# Substitutions in a minibinder against the MPN domain of FN0909

The target is the MPN domain of the UPF0758 protein FN0909 from Fusobacterium nucleatum subsp. nucleatum.

Target sequence: KISNKDILLKYLRNKIGYEEIEKFYVIYLSSSNEVIEFEENSVGTLDRSSVYPREIYKKVINLNAKSIILAHNHPSDNITPSKSDIELTNEIAKGLKNFGALLIEHIIITKNSYFSFLEEGLI

Starting minibinder sequence: GREEAIRELEEVKREGERGLGEAMAVLARVMELKAAGFDPPLMNRLEDYTIILAFRYFLLAEVSERAQELLREGKIRRAEKFIRKVEQLIRILQ

A model of the two together, with the target as the first chain:
Amino acid sequence: KISNKDILLKYLRNKIGYEEIEKFYVIYLSSSNEVIEFEENSVGTLDRSSVYPREIYKKVINLNAKSIILAHNHPSDNITPSKSDIELTNEIAKGLKNFGALLIEHIIITKNSYFSFLEEGLI
Amino acid sequence: GREEAIRELEEVKREGERGLGEAMAVLARVMELKAAGFDPPLMNRLEDYTIILAFRYFLLAEVSERAQELLREGKIRRAEKFIRKVEQLIRILQ
Repeated sequence: KISNKDILLKYLRNKIGYEEIEKFYVIYLSSSNEVIEFEENSVGTLDRSSVYPREIYKKVINLNAKSIILAHNHPSDNITPSKSDIELTNEIAKGLKNFGALLIEHIIITKNSYFSFLEEGLI
Repeated sequence: GREEAIRELEEVKREGERGLGEAMAVLARVMELKAAGFDPPLMNRLEDYTIILAFRYFLLAEVSERAQELLREGKIRRAEKFIRKVEQLIRILQ
């Protein structure tokens, strides 16, 4: 009934997804998959245009990160990524390869569900 | 063959489920130490690490299941894409 999956998703929601507004997070990982930094990258708007790939690339270089995970919440409980979500994700993934880094995952967390770009084959 | 690939993916799915369970147990212990005030900077880093580890095991299980579904539906090319992602996840978890 309550699975480890449900517990994990509840924990992630409590940590990064309990917001009435959309927030975007970037998790920077070392070559040994240790978390170097867990960053809230956009705040206070529902407009994803405030996420700038250039700033993510700067952080990857400065932190010497080897991979990143993207996460954001949808207050509407709609798990479907927007066209902008998909385009931004693809842009970031492509740019990271130029720095020898990898976009591992982009997860959208909602009140009751989640959407994984990796699981759905989008990255 | 296809039947053997499905069996192998089921084993990987179960490995993901076991890894997720173990990671969640570790997270519970980290949270206990954190609540006790033990070395907060270290506990915060372990919490973040353990959450990411748990999520990767979760994805291993889910992507393995998706690959199995695609194989059962005869969608071999789609399944191969997901199988390569399973292999990537396994390497990351090492």

Every structure and every effect on binding described here is predicted by computation, not measured.

## R66→E/I92→V

The first variant, with R66→E in binder helix 2 and I92→V in helix 3, ranks lower than the starting design, which remains the reference. R66 only grazes target E119, while I92 rests against target I104 and hydrogen-bonds through its backbone to target N33. The variant cannot be placed reliably on the target. Repulsion between glutamates and the shorter reach of valine are both plausible causes.

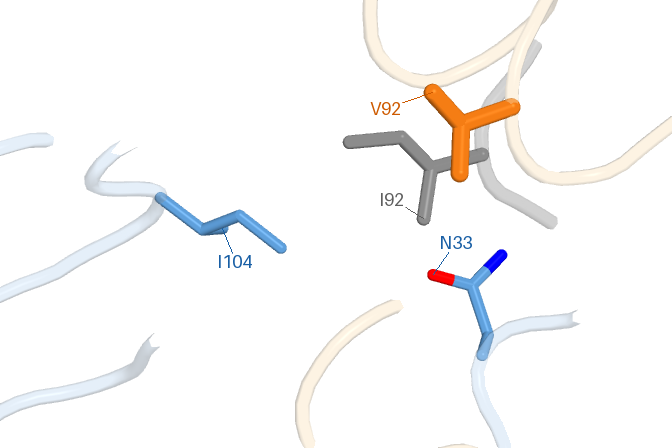
Binder I92→V near target N33 and I104, with the variant laid onto the earlier pose; the old side chain is gray, the new one orange and the target residues blue. The close-ups each come from a single predicted structure, whose polar contacts are dashed; the description keeps to bonds found in a majority of the models.

## E47→W

Computed binding goes down with E47→W in helix 2, and glutamate is retained. In the reference it lies against target Y11 and hydrogen-bonds to it. No dependable pose emerges for tryptophan, but its large ring cannot accept a hydrogen bond as a carboxylate does and may be too bulky here.

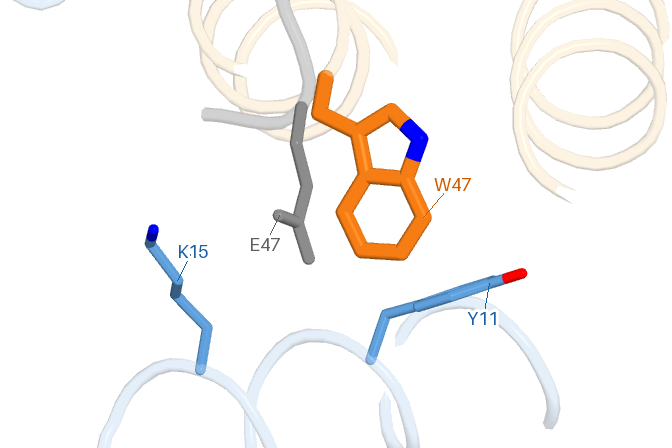
Binder E47→W with target Y11 and K15.

## Y49→N

Y49→N, also in helix 2, scores far above the starting design and becomes the reference. Tyrosine lies against target E34. Asparagine preserves that contact and adds a hydrogen bond to the backbone of target V35, while binder F55 gains contact with target I69. The short amide appears to suit the backbone of this loop, and may let the helix settle more closely than the aromatic ring allows.

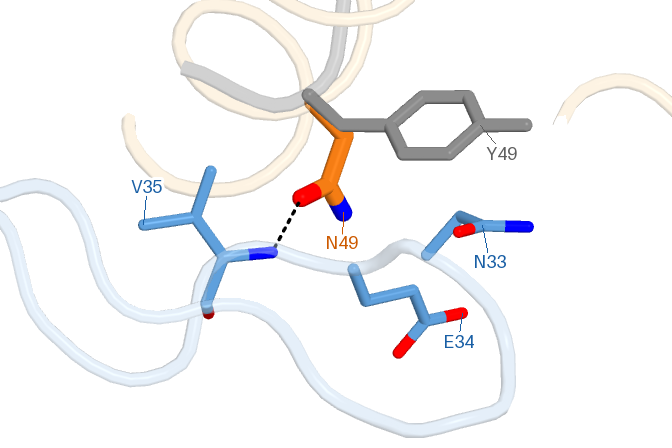
Binder Y49→N beside target N33, E34 and V35.

## E47→T/L89→I

The calculation strongly disfavors E47→T/L89→I, and the pair is dropped. E47 touches target Y11 only lightly in this reference, and threonine has no persistent partner. In helix 3, L89 sits against target L118, which isoleucine scarcely reaches. The salt bridge from binder E62 to target K5 also disappears. Both new residues branch at the β-carbon, which could compromise helical packing, although their effects cannot be separated.

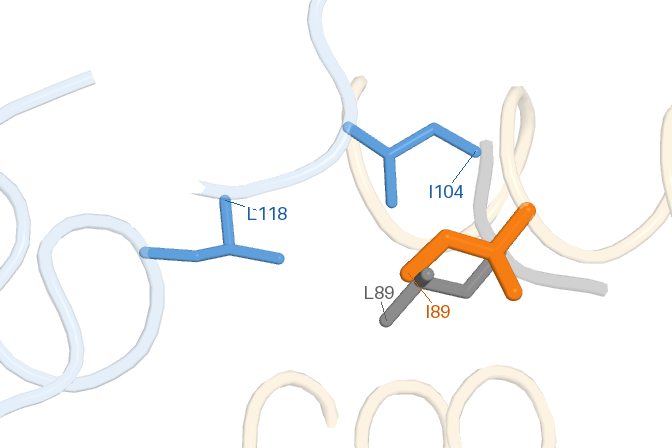
Binder L89→I with target I104 and L118.

## L59→K/Q88→K

With L59→K in helix 2 and Q88→K in helix 3, the design ranks far lower, leaving the reference unchanged. L59 ordinarily contacts target E105, and Q88 contacts target L102. Although lysine might seem a natural partner for E105, the variant has no reliable bound arrangement. The cost of partly burying new charges is one possible explanation.

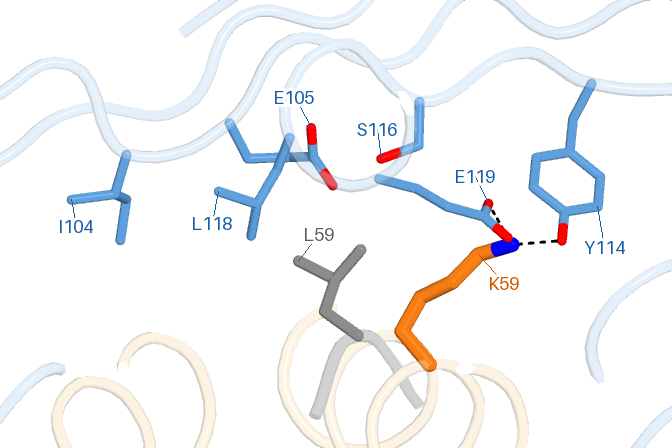
Binder L59→K among target I104, E105, Y114, S116, L118 and E119.

## L27→Y/L59→N

L27→Y/L59→N is computed to be very unfavorable and is not retained. In helix 1, L27 meets target Y11, whereas tyrosine meets target I7. N59 hydrogen-bonds to target E105 and touches target L118. Elsewhere, binder M24 and A54 lose target L8, and binder M31 loses target Y11. The added hydrogen bond apparently does not compensate for looser packing along the target helix.

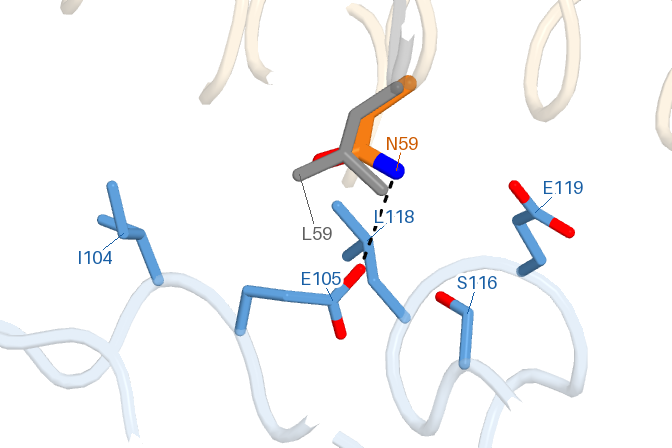
Binder L59→N with target I104, E105, S116, L118 and E119.

## L59→I/K81→Q

The variant L59→I/K81→Q scores below the reference and is set aside. Isoleucine exchanges leucine's steady contact with target E105 for glancing ones in the same area. In helix 3, glutamine loses the hydrogen bond that K81 makes to the backbone of target G121. Binder V63 gains target E119, but binder I52 and F55 lose some packing and the salt bridge to target K5 breaks. Altered shape at 59 or shorter reach at 81 could be responsible.

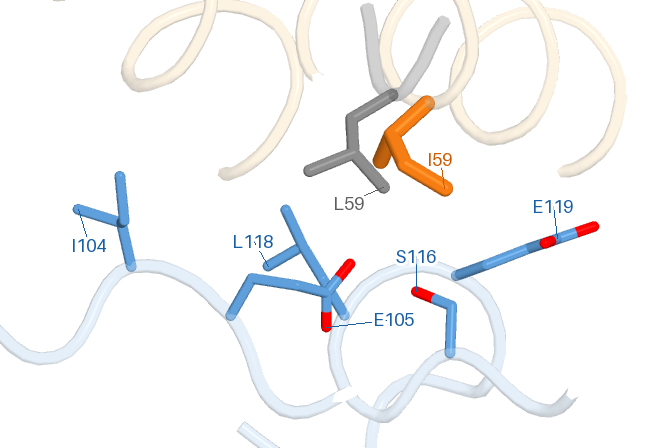
Binder L59→I with target I104, E105, S116, L118 and E119.

## N49→H/I92→N

Computed binding goes down sharply with N49→H/I92→N, so neither is kept. Histidine still touches target E34 but lacks the hydrogen bond to the target V35 backbone, and binder F55 loses target I69, undoing the contacts that came with N49. At position 92, asparagine keeps the backbone hydrogen bond to target N33 but gives up packing against target N33 and I104. Both the polar and the hydrophobic losses may contribute.

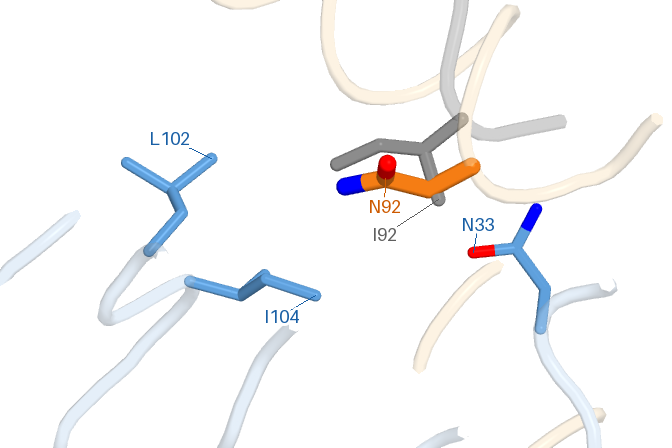
Binder I92→N near target N33, L102 and I104.

## L27→F/K85→F

L27→F/K85→F ranks far below the reference, which stands. F27 maintains leucine's contact with target Y11. In helix 3, K85 lies along target L118 and hydrogen-bonds to the backbone of target I123, whereas F85 meets target N33 and I104 in a shifted pose. Binder R66 finds new partners, but binder D48 and N49 lose their packing against target V35 and E34, respectively. Lysine, with its aliphatic stem and polar tip, may help hold the binder in register.

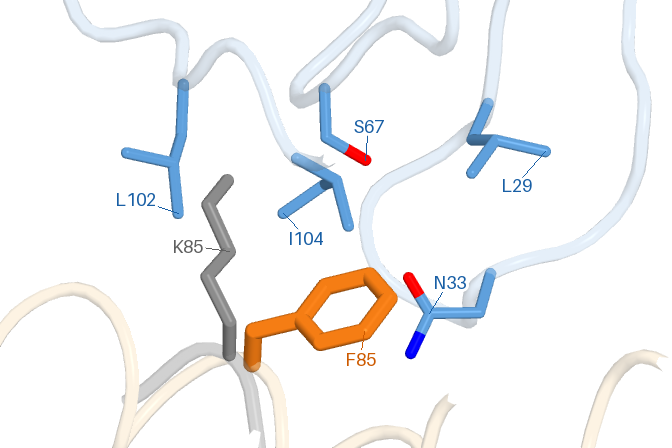
Binder K85→F, with the old binder laid onto the new pose, near target L29, N33, S67, L102 and I104.

## G21→A

G21→A in helix 1 leaves computed binding essentially unchanged, and the reference keeps glycine. Either residue merely brushes target N4. Alanine generally stabilizes helices relative to glycine, but its methyl group seems to find little to engage at this edge of the interface.

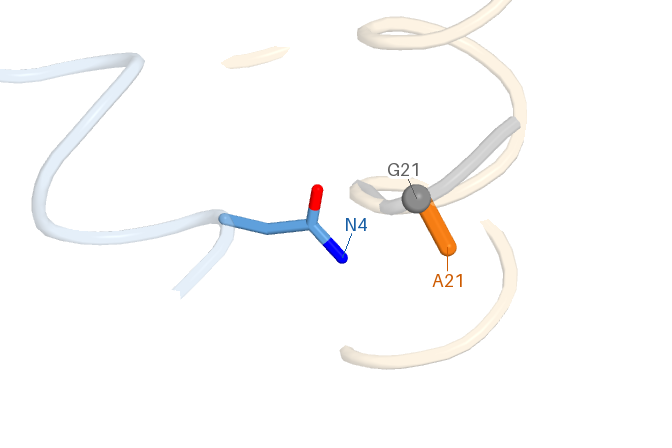
Binder G21→A beside target N4.

## L27→H/F82→L

The calculation favors L27→H/F82→L, and both substitutions enter the reference. Histidine stays against target Y11, as leucine does. In helix 3, F82 rests on target E119 and G121, while the smaller leucine only skims that region. Binder L20 gains target K5, binder I51 gains target L8, and binder E62 forms a hydrogen bond to target Y114, although other contacts with target L8 and Y11 are lost. The benefit may come from this redistribution, and it cannot be assigned to either substitution alone.

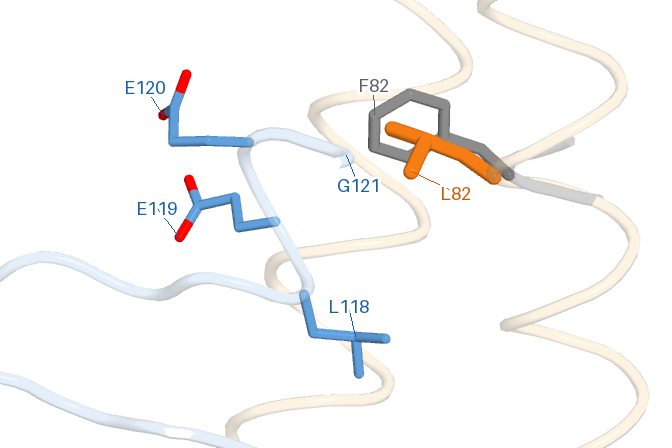
Binder F82→L with target L118, E119, E120 and G121.

## E47→Y/R66→P

E47→Y/R66→P scores far below the new reference and is discarded. In the reference, E47 hydrogen-bonds to target Y11 and R66 lies against target E119; the variant yields no trustworthy pose for comparison. Proline lacks a backbone amide hydrogen and may distort helix 2, while tyrosine at 47 may share the difficulty of tryptophan there.

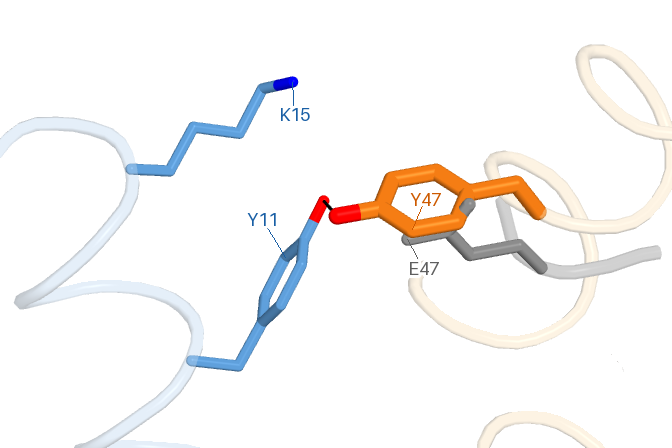
Binder E47→Y with target Y11 and K15.

## H27→L/F55→L

H27→L/F55→L is computed to be unfavorable, so H27 and F55 remain. Position 27 contacts target Y11 either way. From the middle of helix 2, F55 reaches target L12, I69, E105 and I107, of which leucine retains only I69. The aromatic ring probably fills this largely hydrophobic pocket better. The reversion at 27 may also matter, since binder M31 and A54 regain their earlier contacts and binder I51 loses target L8.

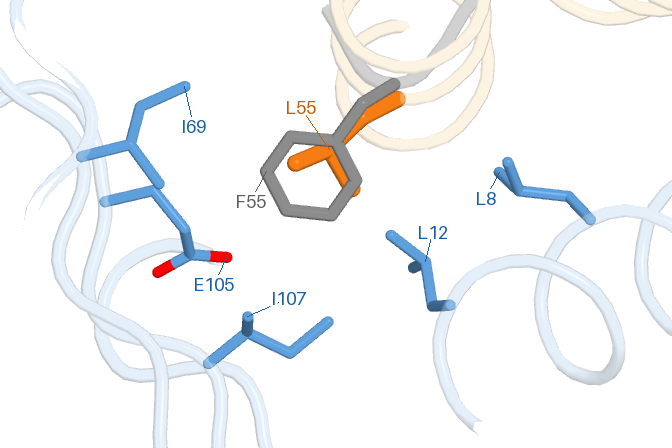
Binder F55→L among target L8, L12, I69, E105 and I107.

## M24→G/I52→K

Combining M24→G with I52→K sends computed binding far down, and the reference is retained. M24 in helix 1 covers target I7 and L8, and I52 in helix 2 nestles among target I27, L29, V35 and I69. The variant's placement is uncertain. Glycine removes a nonpolar side chain and lysine brings charge to a nonpolar patch, so either could plausibly disrupt the interface.

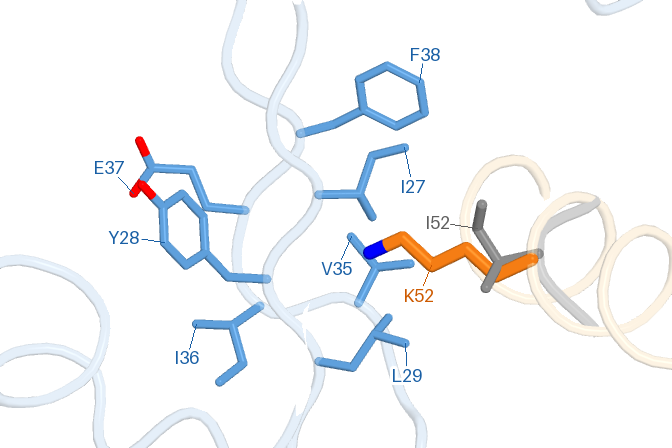
Binder I52→K, with the variant laid onto the earlier pose, near target I27, L29, V35 and F38.

## I52→V/E62→K

I52→V/E62→K is strongly disfavored by the calculation and is not carried forward. Valine, one carbon smaller, keeps target L29 and V35 but no longer reaches target I27 or I69. Farther along helix 2, K62 touches target E119 but has neither glutamate's salt bridge to target K5 nor its hydrogen bond to target Y114. The penalty may reflect an underfilled hydrophobic patch, the lost polar links, or both.

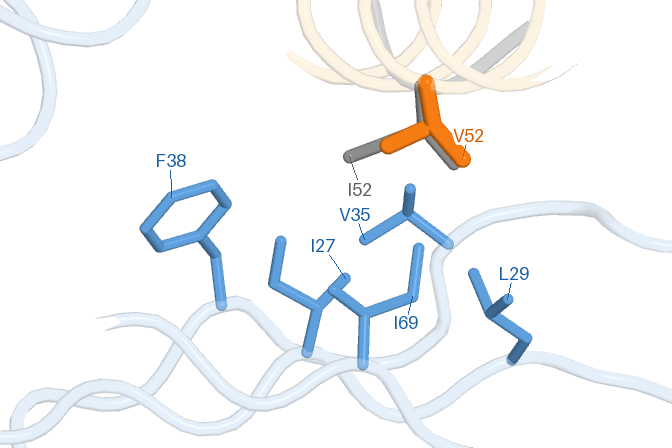
Binder I52→V among target I27, L29, V35, F38 and I69.

## E11→R/R56→Q

The variant E11→R/R56→Q ranks higher and becomes the reference. Binder position 11, in helix 1, has no lasting target contact before or after. In helix 2, R56 leans against target N33, whereas glutamine hydrogen-bonds to it. Binder I52 exchanges target I69 for F38, and binder I92 now lies against target N33, losing its backbone hydrogen bond there and its contact with target L102. A neutral amide may suit this loop better, although an indirect effect of the charge reversal at 11 cannot be excluded.

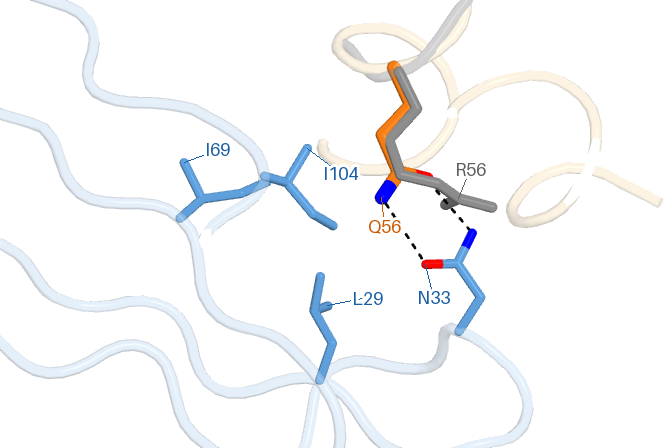
Binder R56→Q with target L29, N33, I69 and I104.

## E62→R

E62→R scores about level with the reference, which keeps glutamate. E62 forms a salt bridge with target K5 but sits close to the like charge of target E119. Arginine pairs with E119 instead and preserves the hydrogen bond to target Y114, apparently an even trade. Positive charge at 62 is therefore unlikely, by itself, to explain the result for I52→V/E62→K.

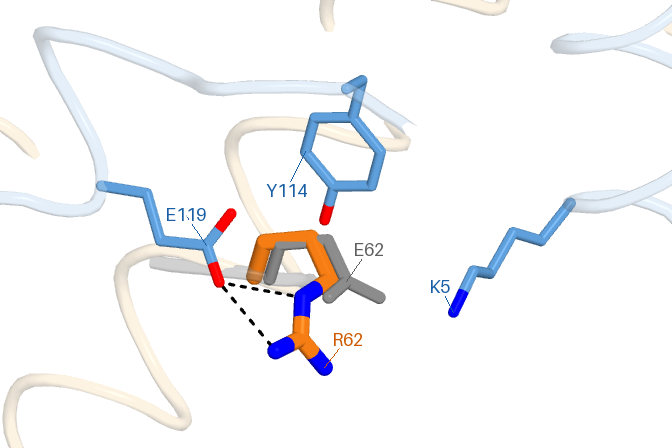
Binder E62→R with target K5, Y114 and E119.

## R66→K/K85→L

Computed binding goes down steeply for R66→K/K85→L, and neither substitution is adopted. Lysine at 66 maintains the contact with target E119. Leucine at 85 stays against target L118 but cannot supply the hydrogen bond to the target I123 backbone, and packing gained elsewhere does not rescue the variant. Together with the K85→F variant, this suggests that the amino group of K85 matters, though neither substitution is tested alone.

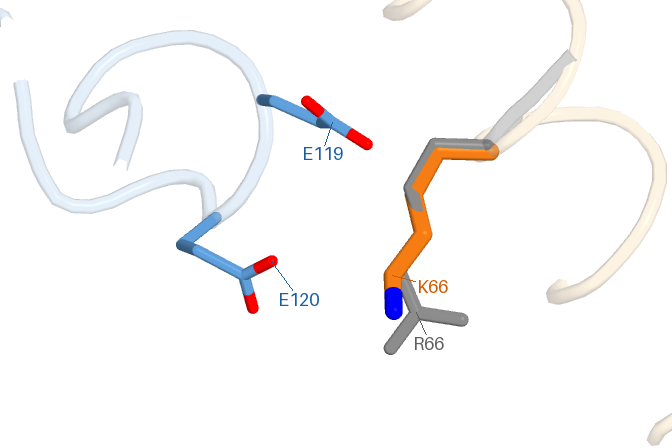
Binder R66→K beside target E119 and E120.

## E11→R/L27→H/Y49→N/R56→Q/F82→L

The best design overall carries E11→R/L27→H/Y49→N/R56→Q/F82→L. It ranks far above the start, and its interface is predicted with confidence.

Final sequence: GREEAIRELERVKREGERGLGEAMAVHARVMELKAAGFDPPLMNRLEDNTIILAFQYFLLAEVSERAQELLREGKIRRAEKLIRKVEQLIRILQ

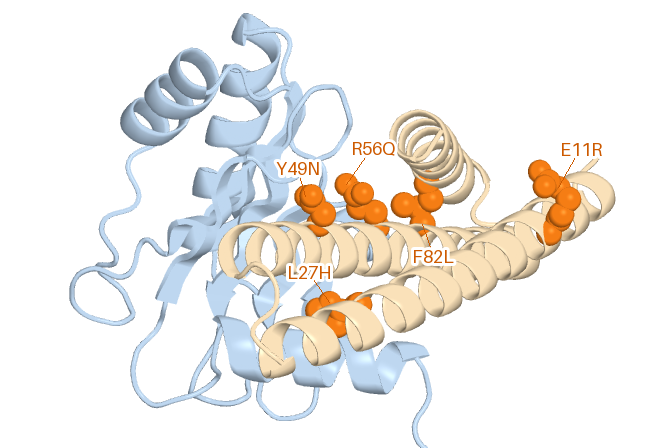
The whole final complex, with the target pale blue, the binder pale orange and the side chains that differ from the start as orange spheres.

The predictions favor a well-filled hydrophobic center on binder helix 2: isoleucine at 52 against target I27, L29, V35 and F38, phenylalanine at 55 against target L8, L12, I69 and I107, and leucine at 59 beside target E105. Binder L20, M24, I51 and F58 cover the target helix around L8, while binder L89 and I92 meet target L118 and I104.

Around this center, they favor polar side chains with the reach to form hydrogen bonds. The clearest case is asparagine at 49, directed at the target V35 backbone. Glutamate at 47 and histidine at 27 accompany target Y11, glutamine at 56 pairs with target N33, and lysines at 81 and 85 reach the backbone of the target's terminal loop. Position 62 accepts glutamate or arginine, both bonded to target Y114, and position 82 does not appear to need an aromatic ring.

The calculations disfavor variants that shrink the central side chains or make them polar or charged, put aromatic rings at 47 or 49, replace K85 with a nonpolar residue, introduce β-branching at 59 or 89, or place proline in helix 2. Most of these preferences are inferred from paired substitutions, so they are firmest at 47, 49 and 62, where single substitutions support them.